# Design review: a nanobody against a LacI/GalR-like sensor domain

The target is the Transcriptional regulator LacI/GalR-like sensor domain-containing protein from Pseudomonadota.

Target sequence: MPLAFTTSLHLAILGELLAQDPAIRAITCSADQLAQGVVVEALARGLRVPDDIAVCGFGNAEFSAHTVPSLTTVNVDGAAIGRLAGEMILARCRGETVPERIVDVGFEVVQRKSA

Starting nanobody, the first reference, numbered straight along the chain: EVQLLESGGGLVQAGDSLRLSCAASGRTFDIINMGWFRQAPGKEREFVAAILLEDGSPYYADSVKGRFTISRDNAKNTVYLQMNSLKPEDTAIYYCAARPRRRRRGRSIGEPSAYWGQGTQVTVSS

Backbone model:
Amino acid sequence: MPLAFTTSLHLAILGELLAQDPAIRAITCSADQLAQGVVVEALARGLRVPDDIAVCGFGNAEFSAHTVPSLTTVNVDGAAIGRLAGEMILARCRGETVPERIVDVGFEVVQRKSA
Amino acid sequence: EVQLLESGGGLVQAGDSLRLSCAASGRTFDIINMGWFRQAPGKEREFVAAILLEDGSPYYADSVKGRFTISRDNAKNTVYLQMNSLKPEDTAIYYCAARPRRRRRGRSIGEPSAYWGQGTQVTVSS
């Protein structure tokens, strides 16, 4: 399934995306707030979600379970992220080298109705 | 299934106009949007213009804004591309594309994400 990804809060350009690539059927967003905006815009244009365009968010914000359609999204462990980021900052303050610049904290797809 | 038939291409001189047509047949009531793409020799296919059939909103590539106009027949799934002030750089095969709405039982077995026409040649001589 052809897919698009966006990090922009200016998704008033959904029409441009669909126009420029006639095959795209799914959009992933870097945040649930963006994904909800894409869903609202798609519904306003008479598109069905997920049947015409599937939409996936990121972050598993509290509201994502309660929208219509409810948002398919990605859950990451925010406490683990905060803990790791804090440890990296402290290491730099005490020493000179952070051992890993990229850490994979894992994630879980939360399947709902938008995708 | 949707079939797309382009027409209106040809050989013209720089500064001339052409009007391309793309007629959709088959399950035409199931089309979300239609548009035009072009491919010049040795180049990748590029977006030219598209129109969303629900609200008539047009979209254009920067290279054609102000010179090309996309429109549709209100009663039919036919779109037109009016190409004015043609340049040699507009020489390409022009393809019509359509995004189908999936209607049948949510099933999409064998159904493509988009339909494409066979293309029509536009040649602009200087």

All structures and binding outcomes below come from computer prediction; none has been measured in a laboratory.

## Round 1: Y59T and R99E

Modeling suggests that, upon Y59T and R99E, the binder loses a great deal of affinity for the target. The reference stands. In it, the binder's Tyr59, in CDR2, packs against the target's Gly15, Glu16 and Ala19 and hydrogen-bonds with Arg45. The binder's Arg99, in CDR3, hydrogen-bonds to the backbone of Leu18, Asp21, Pro22 and Ile24. The variant has no reliable predicted placement, so its new contacts cannot be read. Threonine is probably too small to cover what tyrosine covers, though the two changes cannot be separated.

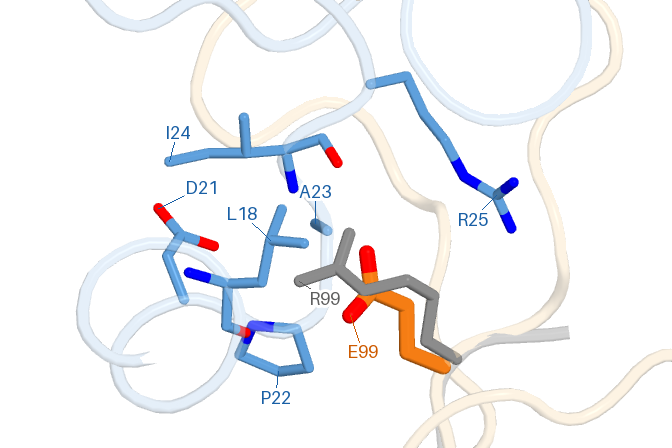
Close-up of R99E laid onto the earlier design's pose, with the old side chain gray, the new one orange and the target's Leu18, Asp21, Pro22, Ala23, Ile24 and Arg25 blue. Only one of the repeated predictions is pictured each time, with dashes for its possible hydrogen bonds; a bond that most other predictions lack is treated as absent in the text.

## Round 2: R101N and R102Y

Changes: R101N and R102Y; predicted binding: far weaker than the reference, which is kept. Both residues sit in CDR3. The binder's Arg101 forms a salt bridge with the target's Asp52 and hydrogen-bonds to the backbone of Gly46. Arg102 packs on the target's Arg25, despite the like charges, and its backbone hydrogen-bonds to Arg48. With the variant's pose uncertain, the likeliest reason is that asparagine, being uncharged, cannot replace the salt bridge to Asp52.

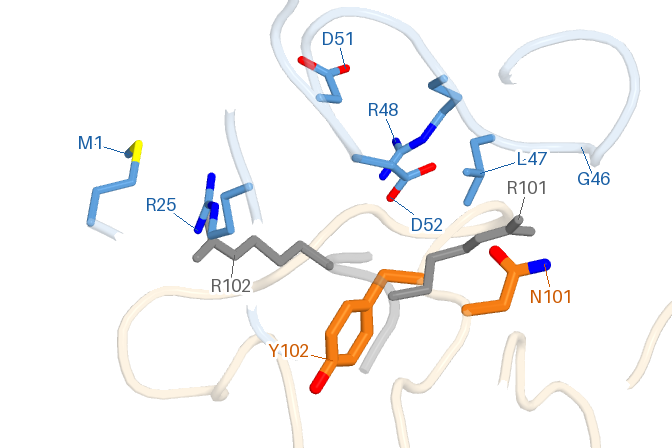
Close-up of R101N and R102Y with the target's Met1, Arg25, Gly46, Leu47, Arg48, Asp51 and Asp52.

## Round 3: S57R, R99H and R102Y

Swapping in S57R, R99H and R102Y is predicted to leave the nanobody a much weaker binder of the target, so the reference does not move. The binder's Ser57, in CDR2, only grazes the target's Arg45. Arg99 and Arg102 are the CDR3 residues already described, reaching the target's Leu18 to Arg25 stretch and Arg48. No dependable interface is predicted for the variant. Arginine at 57 may repel the target's Arg45, but three changes together leave the blame unassigned.

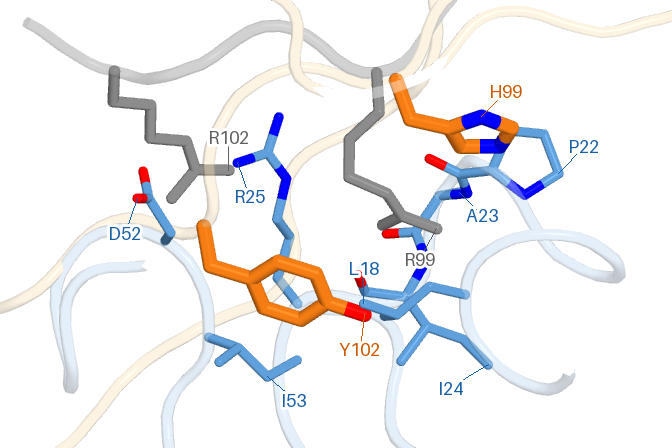
Close-up of R99H and R102Y laid onto the earlier design's pose, with the target's Leu18, Pro22, Ala23, Ile24, Arg25, Asp52 and Ile53.

## Round 4: Y59M, R99V and R101Q

For the variant with Y59M, R99V and R101Q, the predicted strength of binding shrinks sharply, and the reference stays. The set touches three contact points at once: the binder's Tyr59 against the target's helix and Arg45, Arg99 along the Leu18 to Ile24 backbone, and Arg101 at Asp52. The model cannot place the variant with confidence. Methionine is greasy enough to pack but lacks tyrosine's hydroxyl, and glutamine lacks arginine's charge; either loss could contribute.

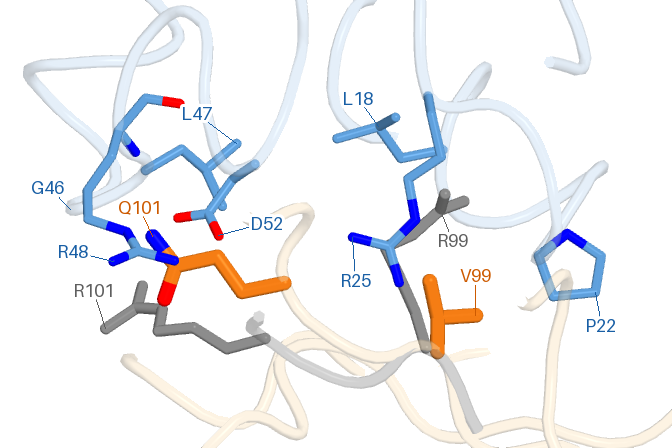
Close-up of R99V and R101Q laid onto the earlier design's pose, with the target's Leu18, Pro22, Arg25, Gly46, Leu47, Arg48 and Asp52.

## Round 5: N33L and P100L

Modeling suggests that, upon N33L and P100L, the binder gains affinity for the target. Both changes enter the new reference. The binder's Asn33, in CDR1, merely brushes the target's Leu18 and Ala19; Leu33 packs on both. Pro100, in CDR3, gives up its backbone hydrogen bond to Arg25, and Leu100 makes no steady contact. Nearby, the binder's Ser113 exchanges a backbone hydrogen bond to Arg25 for one to the backbone of Ala23. A greasy side chain plausibly suits Leu18 and Ala19 better than a polar one, although P100L is not tested separately.

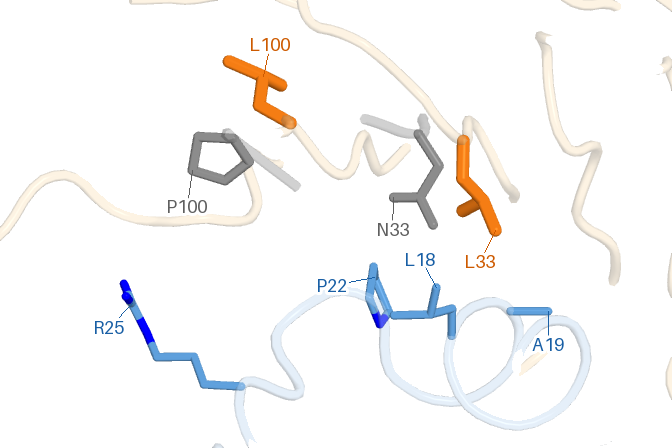
Close-up of N33L and P100L with the target's Leu18, Ala19, Pro22 and Arg25.

## Round 6: S57D and R99Y

Changes: S57D and R99Y; predicted binding: far weaker than the reference, which is retained. In the current reference, the binder's Arg99 hydrogen-bonds to the backbone of the target's Pro22, Ile24 and Asp52 and packs on Pro22. Ser57 still only skims Arg45. The variant's interface is not predicted clearly. Tyrosine is bulky and uncharged, so it may fit poorly where arginine lies. An acid at 57 might have been expected to suit Arg45, but no such benefit shows here.

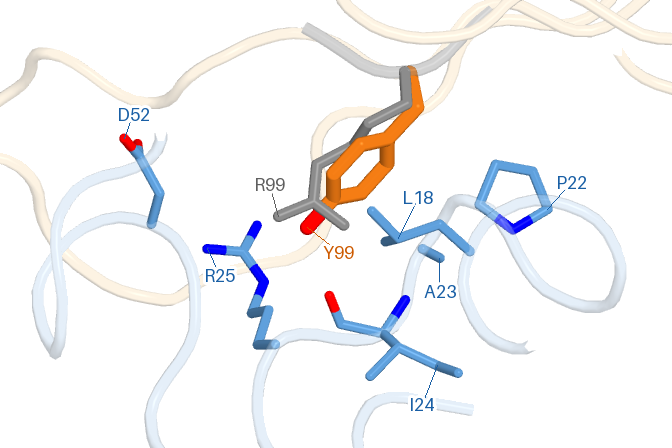
Close-up of R99Y laid onto the earlier design's pose, with the target's Leu18, Pro22, Ala23, Ile24, Arg25 and Asp52.

## Round 7: A50N, R99G and A114V

Swapping in A50N, R99G and A114V is predicted to leave the nanobody about as good a binder of the target. The reference is not replaced. Asn50, in CDR2, touches the target's Ala19 more lightly than Ala50 does. Gly99 loses all of Arg99's hydrogen bonds, while Val114, in CDR3, keeps Ala114's packing on Pro22 and Ala23. Elsewhere, the binder's Leu52 gains packing on Leu47, and Glu54 on Gly46. These new contacts may offset the losses, so Arg99 is not strictly indispensable in this combination.

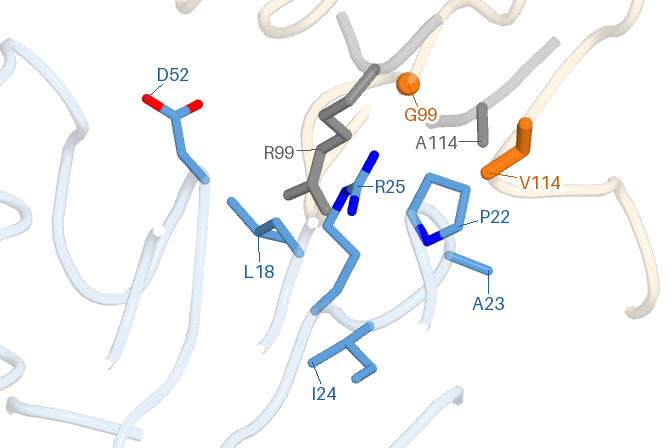
Close-up of R99G and A114V with the target's Leu18, Pro22, Ala23, Ile24, Arg25 and Asp52.

## Round 8: Y59L and R105Y

For the variant with Y59L and R105Y, the predicted strength of binding shrinks greatly, and the reference carries on. The binder's Tyr59 packs on the target's Gly15, Glu16 and Ala19 and hydrogen-bonds with Arg45. Arg105, in CDR3, has no steady contact to lose. The new pose is unreliable. Leucine is greasy but has no hydroxyl to hydrogen-bond with Arg45, which may matter; an adverse effect of Tyr105 cannot be excluded.

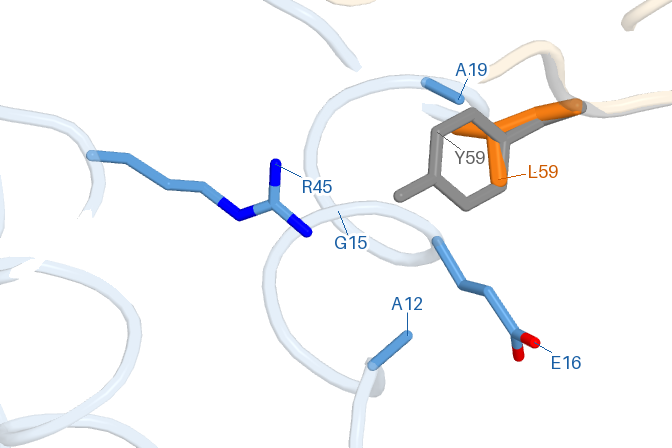
Close-up of Y59L laid onto the earlier design's pose, with the target's Ala12, Gly15, Glu16, Ala19 and Arg45.

## Round 9: Y59G and R104K

Modeling suggests that, upon Y59G and R104K, the binder loses much of its affinity for the target. Neither change is adopted. Glycine removes the whole side chain with which the binder's Tyr59 meets the target's helix and Arg45. Arg104, in CDR3, only lightly touches the target's Arg48, and lysine keeps its positive charge. The variant gives no trustworthy pose, but the missing aromatic ring is the more likely cause.

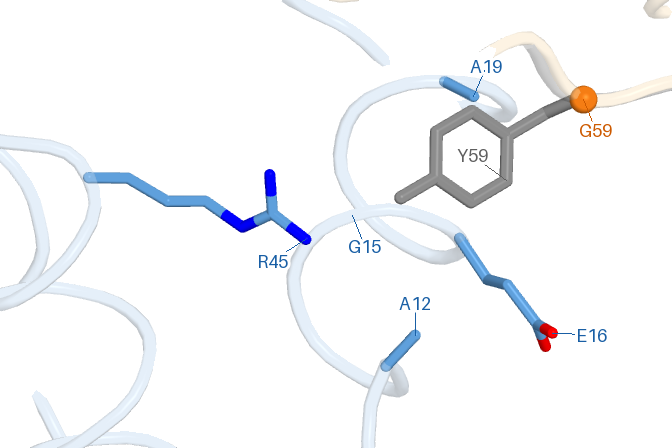
Close-up of Y59G laid onto the earlier design's pose, with the target's Ala12, Gly15, Glu16, Ala19 and Arg45.

## Round 10: E54L, Y59F and R101E

Changes: E54L, Y59F and R101E; predicted binding: far weaker than the reference, which remains in place. Here the variant's contacts can be read. Phe59 keeps the packing on the target's Gly15, Glu16 and Ala19 but loses the hydrogen bond with Arg45. Leu54, in CDR2, grazes only Arg45, where Glu54 also brushes Ala44 and Gly46. Arg101 gives up its hydrogen bond to the backbone of Gly46, and Glu101 sits against Asp52. Repulsion between those two acids probably hurts, but the share owed to each change is unknown.

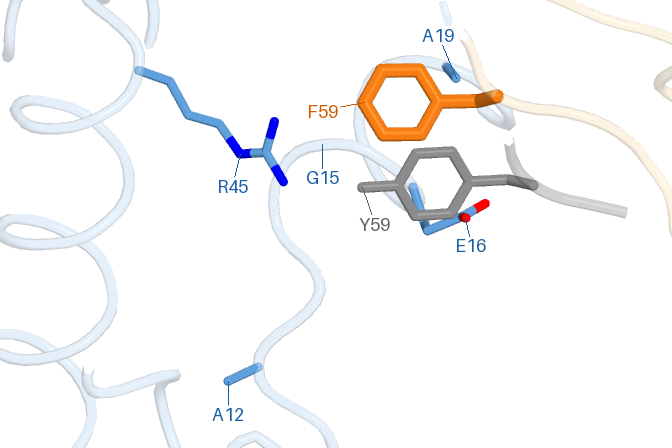
Close-up of Y59F with the target's Ala12, Gly15, Glu16, Ala19 and Arg45.

## Round 11: L33K, E54A and R103E

Swapping in L33K, E54A and R103E is predicted to leave the nanobody a much weaker binder of the target. The reference holds. The binder's Leu33 packs on the target's Leu18 and Ala19, while Glu54 and the CDR3 residue Arg103 make only faint contacts, the latter with Arg48. No firm placement emerges for the variant. A charged lysine is likely a poor match for the greasy surface that Leu33 covers, though the other two changes may add to the loss.

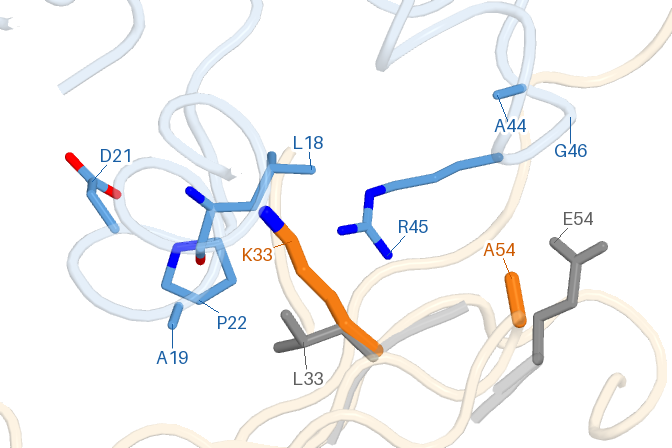
Close-up of L33K and E54A laid onto the earlier design's pose, with the target's Leu18, Ala19, Asp21, Pro22, Ala44, Arg45 and Gly46.

## Round 12: L33Y and R102E

For the variant with L33Y and R102E, the predicted strength of binding shrinks by a wide margin, leaving the reference as it is. Tyrosine at 33 is larger and more polar than the leucine that packs on the target's Leu18 and Ala19. In the reference, the binder's Arg102 uses its backbone to hydrogen-bond to Arg48 and Asp52. An acid near Arg48 looks favorable by charge alone, so the contacts do not explain the loss; the variant's own are too uncertain to help.

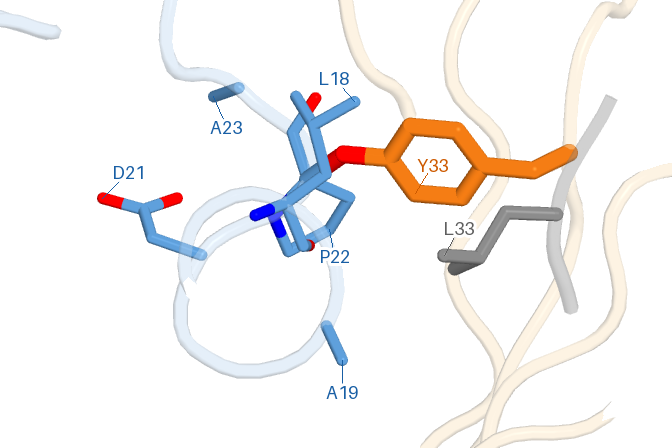
Close-up of L33Y with the target's Leu18, Ala19, Asp21, Pro22 and Ala23.

## Round 13: Y59L and R99F

Modeling suggests that, upon Y59L and R99F, the binder loses affinity for the target by a large margin. The reference is unchanged. Leu59 cannot make the hydrogen bond that the binder's Tyr59 shares with the target's Arg45. Phe99 replaces an arginine that hydrogen-bonds to the backbone of Pro22, Ile24 and Asp52. The predicted pose is again unsettled. Phenylalanine's bulk and lack of polarity may suit this site badly, which would be consistent with the small glycine being tolerated in round 7.

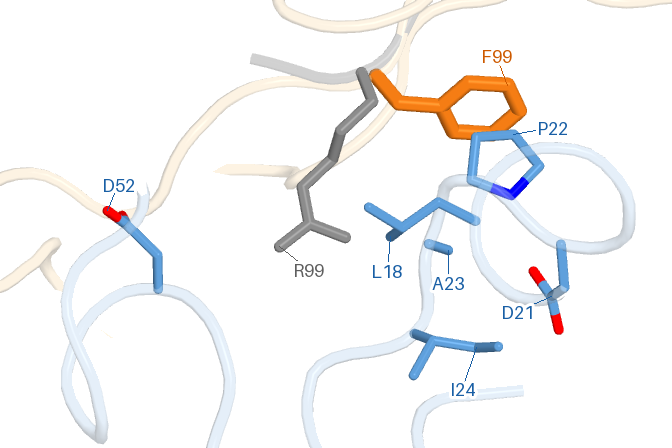
Close-up of R99F laid onto the earlier design's pose, with the target's Leu18, Asp21, Pro22, Ala23, Ile24 and Asp52.

## Round 14: I32L, E54R and D55N

Changes: I32L, E54R and D55N; predicted binding: far weaker than the reference, which is not updated. The binder's Ile32, in CDR1, packs on the target's Leu47. In CDR2, Glu54 lies near Arg45 and Asp55 forms a salt bridge with it. The variant has no clear pose. Two changes make the binder less negative beside a positive residue, a plausible source of trouble; I32L preserves the greasy character, and its own effect is unresolved.

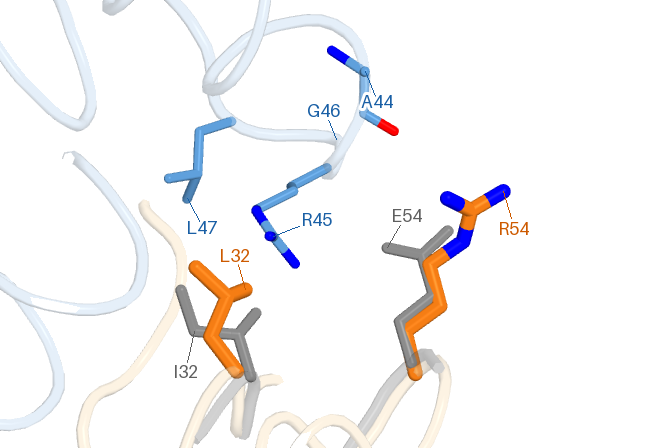
Close-up of I32L and E54R laid onto the earlier design's pose, with the target's Ala44, Arg45, Gly46 and Leu47.

## Round 15: L52Y and R104E

Swapping in L52Y and R104E is predicted to leave the nanobody a stronger binder of the target. Both changes join the reference. In CDR2, Leu52 packs only on the target's Arg45; Tyr52 packs on Arg45 and Gly15 and hydrogen-bonds to the backbone of Gly15. In CDR3, Glu104 gains a backbone hydrogen bond to Arg48. The salt bridge between the binder's Asp55 and Arg45 disappears, as does Leu33's packing on Ala19. Tyrosine's mix of aromatic and polar character probably helps, but R104E may share the credit.

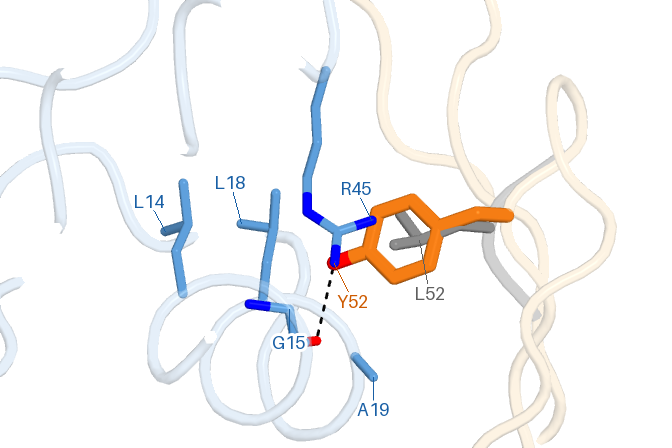
Close-up of L52Y with the target's Leu14, Gly15, Leu18, Ala19 and Arg45.

## Round 16: L53W, E54N and P58T

For the variant with L53W, E54N and P58T, the predicted strength of binding grows, and all three changes are carried forward. They sit in CDR2. Glu54 has no steady contact in the current reference, whereas Asn54 hydrogen-bonds to the backbone of the target's Ala44. The binder's Ile32 also gains packing on Gly46. Trp53 and Thr58 make no steady contact, as was true of the residues they replace. The new polar contact from Asn54 is a reasonable explanation, not an isolated one.

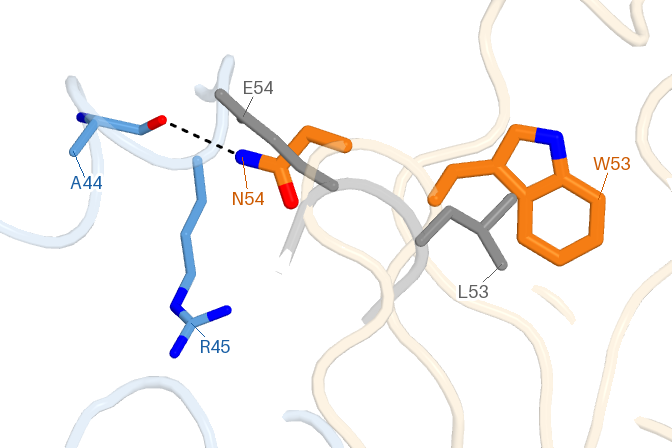
Close-up of L53W and E54N with the target's Ala44 and Arg45.

## The final design

The round 16 variant is the overall best, predicted to bind far more strongly than the starting nanobody. Its modelled interface is only moderately certain. It carries N33L, L52Y, L53W, E54N, P58T, P100L and R104E.

Final sequence: EVQLLESGGGLVQAGDSLRLSCAASGRTFDIILMGWFRQAPGKEREFVAAIYWNDGSTYYADSVKGRFTISRDNAKNTVYLQMNSLKPEDTAIYYCAARLRRRERGRSIGEPSAYWGQGTQVTVSS

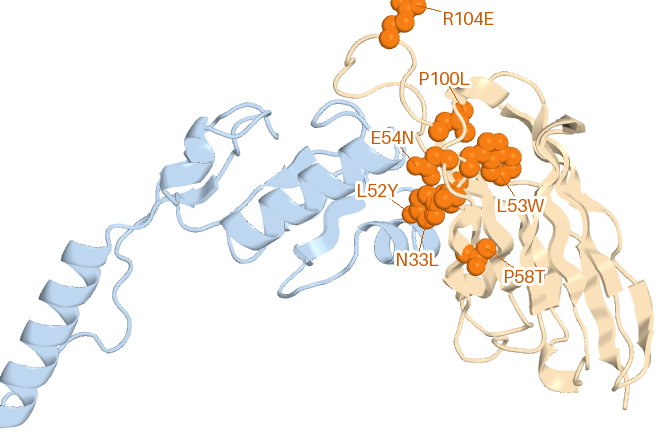
The whole final complex, with the target pale blue, the binder pale orange and the side chains that differ from the start shown as orange spheres.

## What this target wants from a binder

The predictions favor a greasy and aromatic patch over the target's helix, bordered by polar contacts. Tyrosine at 59 is the most consistent preference: threonine, methionine, leucine, glycine and phenylalanine all accompany large predicted losses, though never alone. It offers both packing and a hydrogen bond with the target's Arg45. Leucine at 33 suits Leu18 and Ala19, while lysine and tyrosine there appear only in much weaker variants. Phe37, Phe47 and Ala114 add greasy cover around Ala19, Gln20, Pro22 and Ala23.

At 52, tyrosine is favored for reaching Gly15 and Arg45; at 54, asparagine is favored for reaching the backbone of Ala44, while leucine, alanine and arginine occur only in losing sets. Isoleucine at 32 is worth keeping for its packing on Gly46 and Leu47.

In CDR3, arginine is the safer choice at 101 and 102, and an acid at 101 risks repulsion from Asp52. Arginine at 99 makes useful hydrogen bonds, yet glycine is tolerated in one combination; glutamate, histidine, valine, tyrosine and phenylalanine are best avoided. Because every round combines changes, these are leanings to test one position at a time.